The target is a pyridine nucleotide-disulphide oxidoreductase dimerisation domain-containing protein from Alphaproteobacteria.

Target sequence: MRKKKKFNYYNIPTAVFSYPNYAFVGFSEHEAKKKFTQVEVFKSTFTPLKYSMSKIKSKVFIKLIVSGKQQKIRGIHYIGENAAEIIQGFSVAVVNGLTKKQLDRTLGIHPTSAEEIVTLKNKQY

Starting binder sequence: GITFKDMEIMVDIFDRNLELVRLIALVNRLGEKAPKEPYRQIEKILKKLSPEEQRVFRKFFPELIREIEALNQ

Predicted starting complex, target first:
């Protein structure tokens, strides 16, 4: 039976200003596995294209958490430059209940680090 | 430098320790005016991490670690 909610704490986008920055919206993997069925995790780690030909060794890590048959997005976690700005944009999708199929239909802006979020094709078990 | 393994470790630290994430976000938001209690709570959580996890955390949060160490002087 569904309770009335006045505020959904899991939809609050959050940043911590580590070096590199970390930001996320939604559930952690551990939280999602406790709350939902059929949890799947997609991960990607890479060096942004704009740094690939330089001595700057910036890295990005992305984790996408989905649940259920429809693969509803339950969380997005980002480590890397601009994490807070990127998660602020994608938080709209999570808050509004986007599915992975809908996310994957989104064309990425090339070259950006954030486009990787809409191109995560290989599942991490 | 920070390796891809370090990044996975850091995400795992946060994934298992949501209160740590909330405390760090709080002190970041409050800046120089942050009270000392959140820092002591962060320290308590960090002391429960493995030595490898603590080494990785220090790579990501060198200034925070220095602030916590200063509270102990």
């Amino acid at each position: 039976m569904r309770k009335k909610k006045k505020f959904n704490y899991y939809n609050i986008p959050t940043a911590v200003f580590s070096y590199p920055n970390y930001a996320f919206v939604g559930f952690s993997e551990h939280e999602a596995k406790k709350k939902f069925t059929q949890v799947e995790v997609f991960k990607s780690t890479f060096t942004p294209l704009k740094y690939s030909m330089s001595k700057i060794k910036s890295k990005v890590f992305i984790k996408l958490i989905v649940s259920g048959k429809q693969q509803k997005i339950r969380g997005i976690h980002y480590i890397g430059e601009n994490a807070a700005e990127i998660i602020q944009g994608f938080s709209v999708a999570v808050v509004n209940g986007l599915t992975k199929k809908q996310l994957d239909r989104t064309l990425g802006i090339h070259p950006t680090s954030a486009e990787e979020i809409v191109t995560l094709k290989n599942k991490q078990y | 430098g920070i390796t891809f393994k370090d990044m996975e470790i850091m995400v795992d630290i946060f994934d298992r320790n949501l209160e740590l994430v909330r405390l760090i976000a709080l002190v970041n938001r409050l800046g120089e005016k942050a009270p000392k209690e959140p820092y002591r709570q962060i320290e308590k959580i960090l002391k429960k991490l493995s030595p490898e996890e603590q080494r990785v955390f220090r790579k990501f949060f060198p200034e925070l670690i220095r602030e916590i160490e200063a509270l102990n002087q």

All structures and outcomes here are computed predictions that have not been tested by experiment.

## Step 1: Positions 15, 16 and 63

What happens when the starting binder takes Asp15Asn and Arg16Lys in helix 1, and Glu63Leu in helix 5?

Result: It is predicted to bind worse, and cannot be placed reliably on the target. Binder Asp15 had formed a salt bridge with target Lys63 and hydrogen bonds to the backbone of target Glu29 and His30. Binder Arg16 rested against target His30, while Glu63 had no lasting partner. Losing the aspartate's charge may matter, but the mutations cannot be separated.

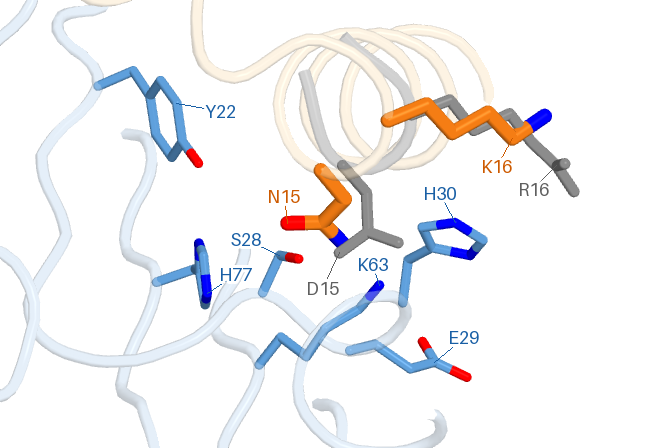
Asp15Asn and Arg16Lys near target Glu29, His30 and Lys63, with old side chains gray, new ones orange and target residues blue. Throughout, dashed lines are the polar contacts of just the one model drawn; the discussion ignores those that don't recur across predictions.

## Step 2: Positions 4, 11 and 15

How does the binder fare with Phe4Trp, Val11Thr and Asp15Glu, all in helix 1?

Result: It ranks worse, with an uncertain binding position. Phe4 had lain against target Thr45, Phe46 and Lys59, and Val11 against target Phe61 and Ile79. Glutamate keeps the charge at 15, but its extra length may misalign the hydrogen bonds. The other mutations could also be responsible.

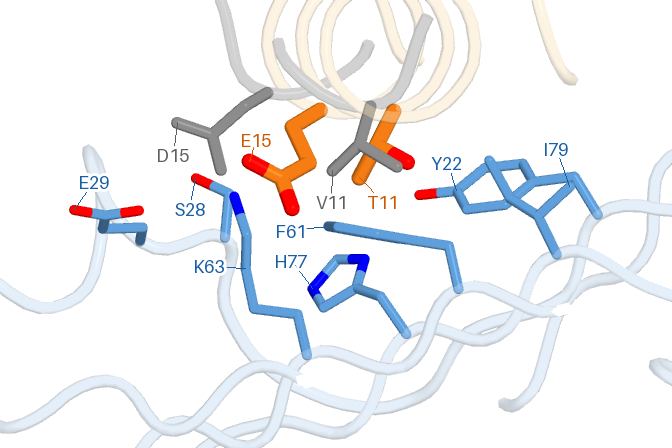
Asp15Glu and Val11Thr near target Glu29, Phe61, Lys63 and Ile79.

## Step 3: Position 16

What does Arg16Trp do alone in helix 1?

Result: Predicted binding is about the same. Tryptophan leans on target His30 as arginine did, suggesting that this contact needs no positive charge. Arg16 stays.

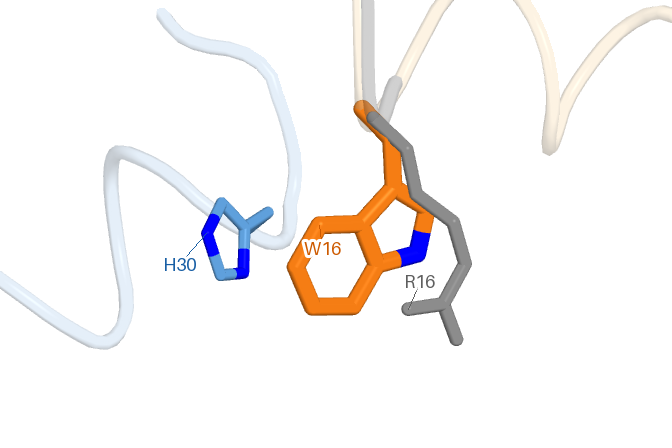
Arg16Trp beside target His30.

## Step 4: Positions 15, 16 and 61

What follows from Asp15Lys and Arg16Phe, with Phe61Gln in the loop after helix 4?

Result: The variant is far less likely to bind, by the model, which finds no dependable placement. Lysine at 15 would bring a positive charge to target Lys63, where aspartate made a salt bridge. Binder Phe61 also gives up the ring that met target Val16 and Ser18, so there may be several causes.

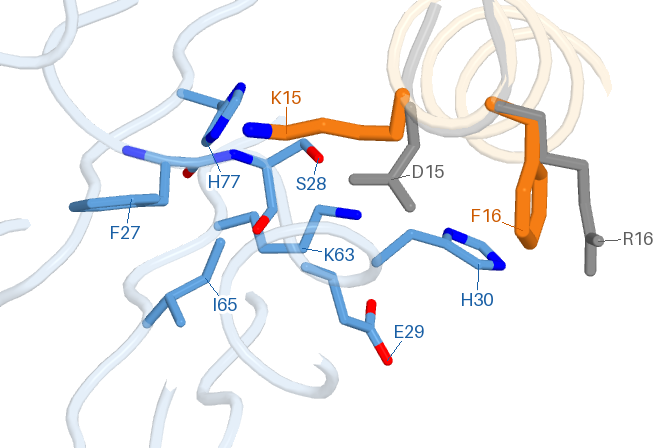
Asp15Lys and Arg16Phe, laid onto the earlier design's pose, near target Glu29, His30 and Lys63.

## Step 5: Position 4

How does Phe4Thr, early in helix 1, affect the binder?

Result: The ranking hardly moves. Threonine still touches target Thr45 but no longer reaches target Phe46 or Lys59, so the ring appears dispensable. The starting binder remains the best design so far.

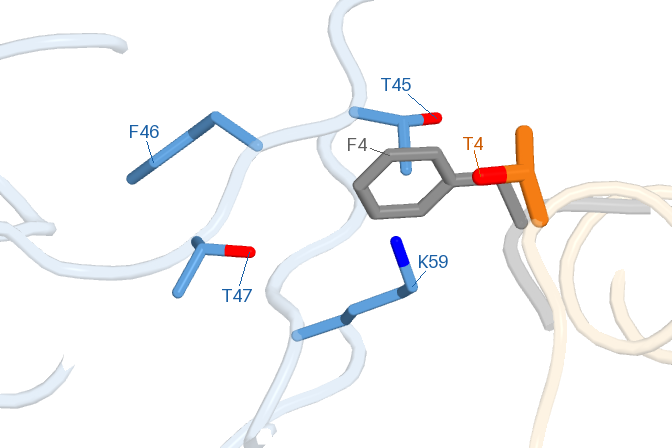
Phe4Thr near target Thr45, Phe46 and Lys59.

## Step 6: Position 15

What is the effect of Asp15Phe alone?

Result: This is expected to be a weaker binder, and its placement becomes unreliable. Phenylalanine can neither pair with target Lys63 nor accept hydrogen bonds from the backbone of target Glu29 and His30. With no other mutation involved, this suggests that aspartate anchors the binder here, despite the like charge of nearby Glu29.

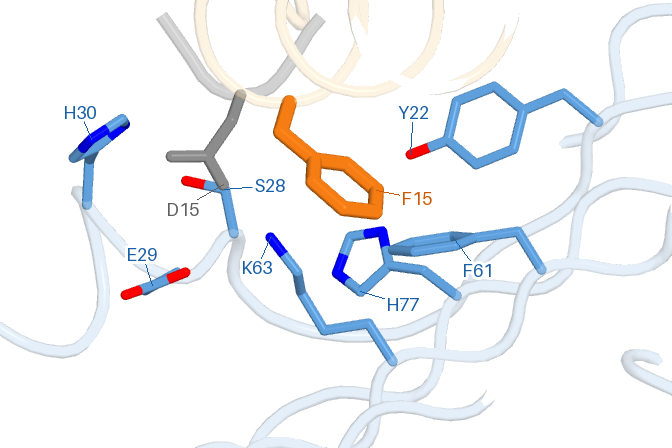
Asp15Phe near target Ser28, Glu29, His30 and Lys63.

## Step 7: Position 28

What comes of Asn28Gln in helix 2?

Result: The design ranks far better and becomes the best design so far. Asparagine only grazed target Phe17, whereas glutamine settles against it and hydrogen bonds to its backbone. One extra methylene group probably brings the amide within reach. Elsewhere, binder Phe14 trades target Val16 for Ile79, and binder Pro62 meets target Tyr19.

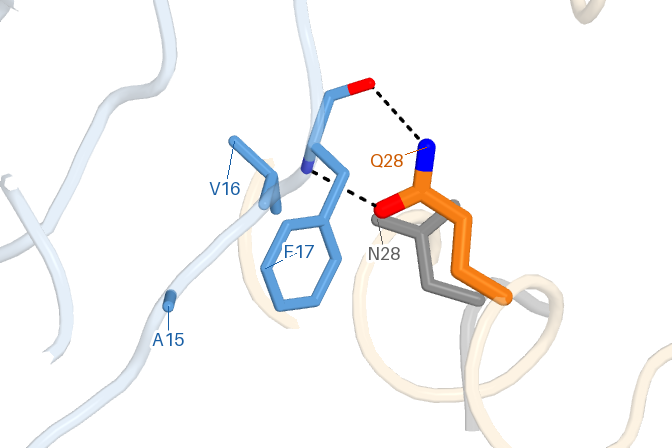
Asn28Gln beside target Ala15, Val16 and Phe17.

## Step 8: Positions 4, 11 and 15

With Gln28 in place, what do Phe4Leu, Val11Lys and Asp15His do to helix 1?

Result: Predicted binding is far worse, and no placement can be trusted. Histidine removes the negative charge that paired with target Lys63, while lysine at 11 adds a positive one nearby. Either could be disruptive, and the effect of the smaller side chain at 4 is unknown.

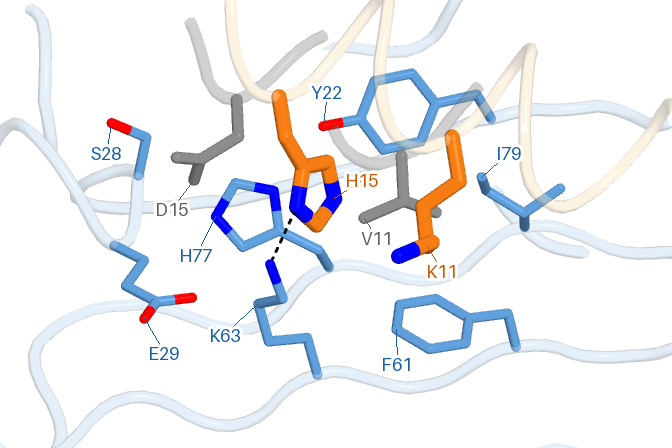
Asp15His and Val11Lys near target Glu29, Phe61 and Lys63.

## Step 9: Positions 4, 25 and 60

How do Phe4Tyr in helix 1, Ala25Leu in helix 2 and Phe60His in helix 4 work together?

Result: The variant is expected to be a much weaker binder. Tyr4 adds hydrogen bonding to target Thr47, and Leu25 presses against target Thr14 and Val16, which alanine only brushed. His60 still hydrogen bonds to the backbone of target Tyr19, but loses phenylalanine's packing with target Ser18 and Pro20. That loss may outweigh the gains, though no mutation is isolated.

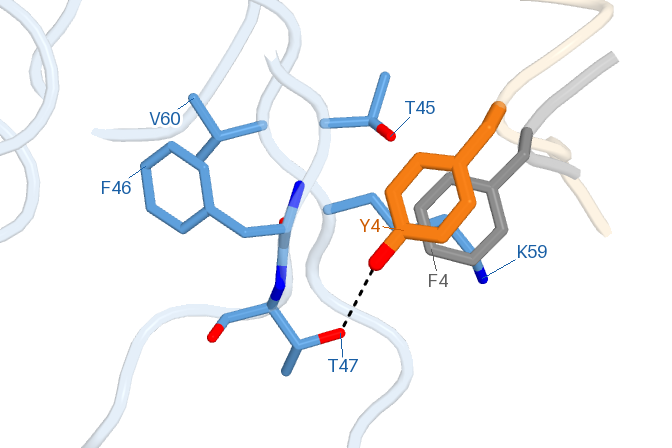
Phe4Tyr near target Thr45, Phe46, Thr47 and Lys59.

## Step 10: Positions 7, 59 and 61

What happens with Met7Phe in helix 1, Lys59Glu in helix 4 and Phe61Trp in the following loop?

Result: It ranks far worse. Phe7 keeps target Phe61 and Ile79 and gains Pro20, but loses target Lys59 and Val60. Binder Trp61 retains its predecessor's partners, while Glu59 drops a faint contact with target Tyr19. Binder Phe60 also loses its backbone hydrogen bond to target Tyr19, hinting that the larger rings shift this part of the interface.

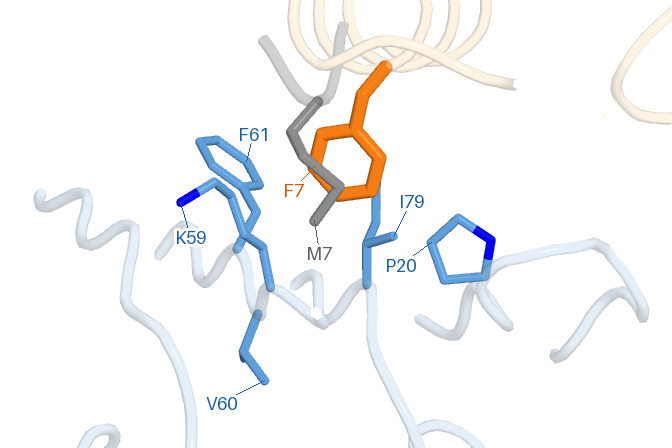
Met7Phe among target Pro20, Lys59, Val60, Phe61 and Ile79.

## Step 11: Position 61

What does the loop mutation Phe61Asn do alone?

Result: The design is less likely to bind, by the model. The small, polar asparagine only skims target Val16 and Ser18, which the ring had covered. Binder Gln28 gains a hydrogen bond to the backbone of target Ala15, but this apparently fails to offset the lost packing.

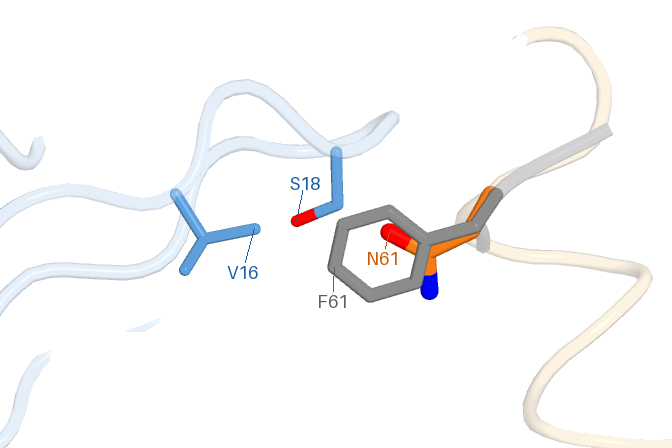
Phe61Asn beside target Val16 and Ser18.

## Step 12: Position 73

How does Gln73Asn, at the binder's C-terminus, compare?

Result: It ranks about level with the best design so far and is not kept. Neither amide makes lasting contact with the target, so little change is unsurprising.

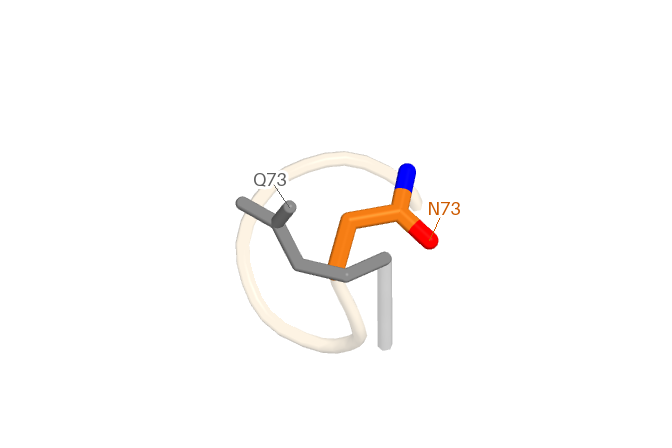
Gln73Asn, with no target residue near enough to be drawn.

## Step 13: Position 22

What follows from Arg22Glu in helix 2?

Result: The variant is predicted to bind worse. Arginine lightly touched target Tyr9, Phe24 and Glu31, while glutamate holds no contact. Reversing the charge near target Glu31 may turn a mild attraction into repulsion.

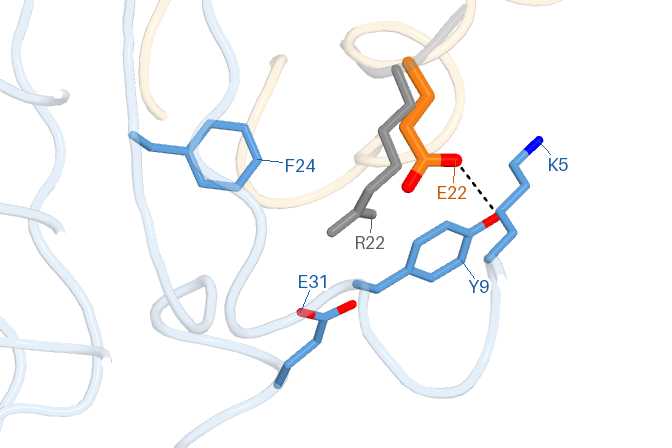
Arg22Glu near target Tyr9, Phe24 and Glu31.

## Step 14: Positions 11, 14 and 32

What do Val11Asp and Phe14Met in helix 1 do alongside the loop mutation Glu32Pro?

Result: This is expected to be a stronger binder, and all three mutations enter the best design so far. Asp11 stays against target Phe61 and joins binder Asp15 in pairing with target Lys63, although target Glu29 is close. Met14 keeps target Tyr22. Both positions leave target Ile79, which binder Met10 now reaches, and position 32 remains clear of the target. The new salt bridge is a plausible but unproven cause.

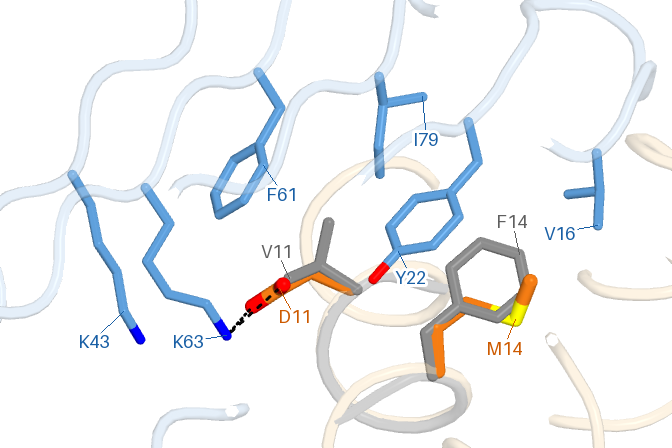
Val11Asp and Phe14Met near target Tyr22, Phe61, Lys63 and Ile79.

## Step 15: Positions 7, 11 and 22

How does the binder respond to Met7Gln and Asp11Ser in helix 1, with Arg22Lys in helix 2?

Result: By the model, binding is far less likely. Gln7 hydrogen bonds to the backbone of target Lys59 but loses methionine's contacts with target Pro20, Thr45 and Val60. Ser11 offers target Lys63 a hydrogen bond in place of a salt bridge, and Lys22 loses a slight touch on target Phe24. Reduced nonpolar packing and lost charge pairing may both contribute.

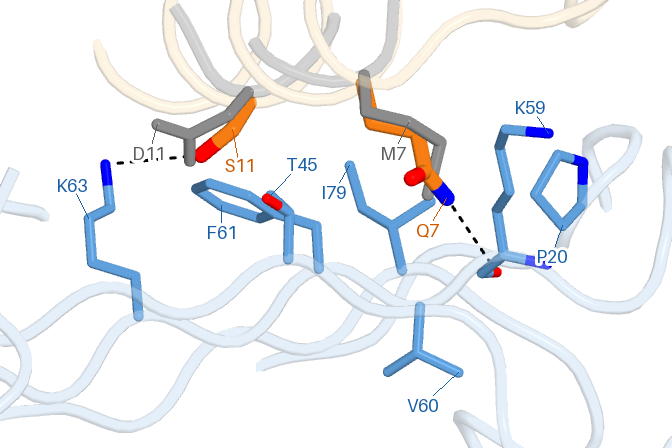
Met7Gln and Asp11Ser near target Lys59, Val60, Phe61, Lys63 and Ile79.

## Step 16: Positions 11, 18 and 62

What comes of Asp11Glu in helix 1, Leu18His in helix 2 and Pro62Gly in helix 5?

Result: The design ranks worse. Glu11 preserves the salt bridge to target Lys63, and His18 keeps target Phe24 and Ser28 while adding Glu31. Gly62 loses proline's contact with target Tyr19, and binder Glu63 loses its hydrogen bond to the same tyrosine. Loosening there could explain the decline, but the cause is not isolated.

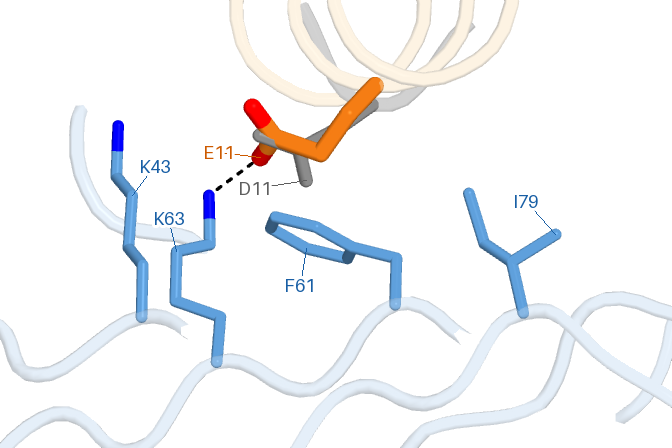
Asp11Glu near target Phe61, Lys63 and Ile79.

## Step 17: Positions 10, 19 and 61

What happens when Met10Tyr in helix 1 and Glu19Lys in helix 2 accompany Phe61Asn?

Result: The variant is predicted to bind better and becomes the best design so far, carrying all three mutations. Tyr10 keeps methionine's contact with target Ile79 and also lies against target Ser18, hydrogen bonding to it. Position 19 has no lasting partner before or after. As in step 11, Asn61 only skims target Val16 and Ser18, and binder Gln28 bonds to the backbone of target Ala15. Since Phe61Asn alone ranked worse in an earlier design, tyrosine may compensate by occupying space the ring vacated.

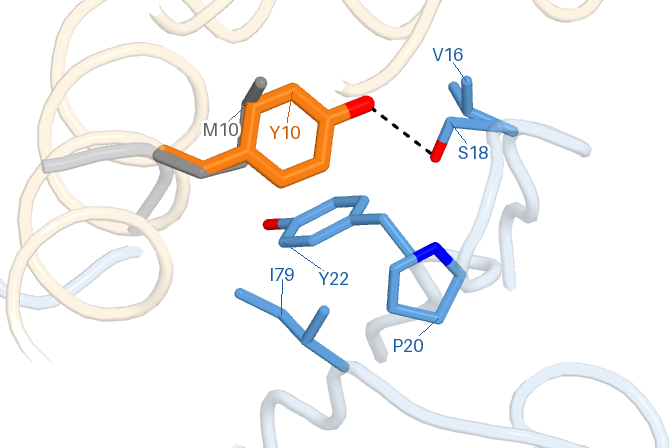
Met10Tyr near target Val16, Ser18 and Ile79.

## Step 18: Position 25

What is the effect of Ala25Val in helix 2?

Result: Predicted binding is essentially unchanged, and Ala25 stays. Valine brushes target Val16 as well as Thr14 and Ala15, but seems to add no firm packing. Meanwhile, binder Leu18 loses target Phe24 and Ser28.

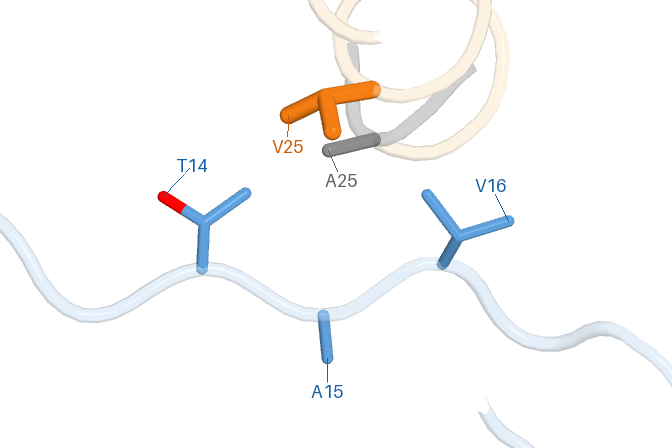
Ala25Val near target Thr14, Ala15 and Val16.

## The best design overall

The design from step 17 ranks far better than the start and has a confidently predicted interface. It carries Met10Tyr, Val11Asp, Phe14Met, Glu19Lys, Asn28Gln, Glu32Pro and Phe61Asn.

Final binder sequence: GITFKDMEIYDDIMDRNLKLVRLIALVQRLGPKAPKEPYRQIEKILKKLSPEEQRVFRKFNPELIREIEALNQ

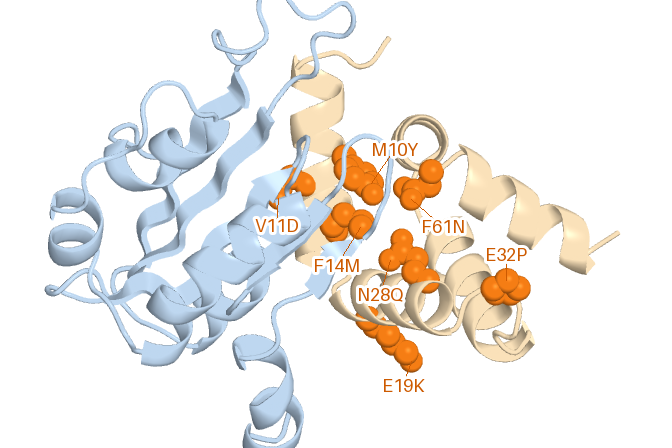
The final complex, with the target pale blue, the binder pale orange and side chains that differ from the start as orange spheres.

## What this target wants

The predictions most clearly favor two polar anchors on the binder. Aspartate at 15 pairs with target Lys63 and the backbone of Glu29 and His30, and every variant replacing it ranked worse. Glutamine at 28 reaches the backbone of target Phe17.

Evidence from combined mutations is less certain. It favors aspartate at binder position 11 for target Lys63, and tyrosine at 10 for target Ser18 and Ile79. It also supports a flexible, nonpolar methionine at 7 against target Val60, Phe61 and Ile79, and phenylalanine at 60 beside target Pro20. Binder Met14, Leu18, Val21 and Ile24 supply nonpolar cover for target Val16, Tyr22 and Phe24.

The predictions argue against glutamate at binder position 22, and against shrinking binder Phe61 without compensation nearby. Positions 4, 16, 25 and 73 tolerated the single mutations tried. Added hydrogen bonds did not rescue variants that also gave up nonpolar packing.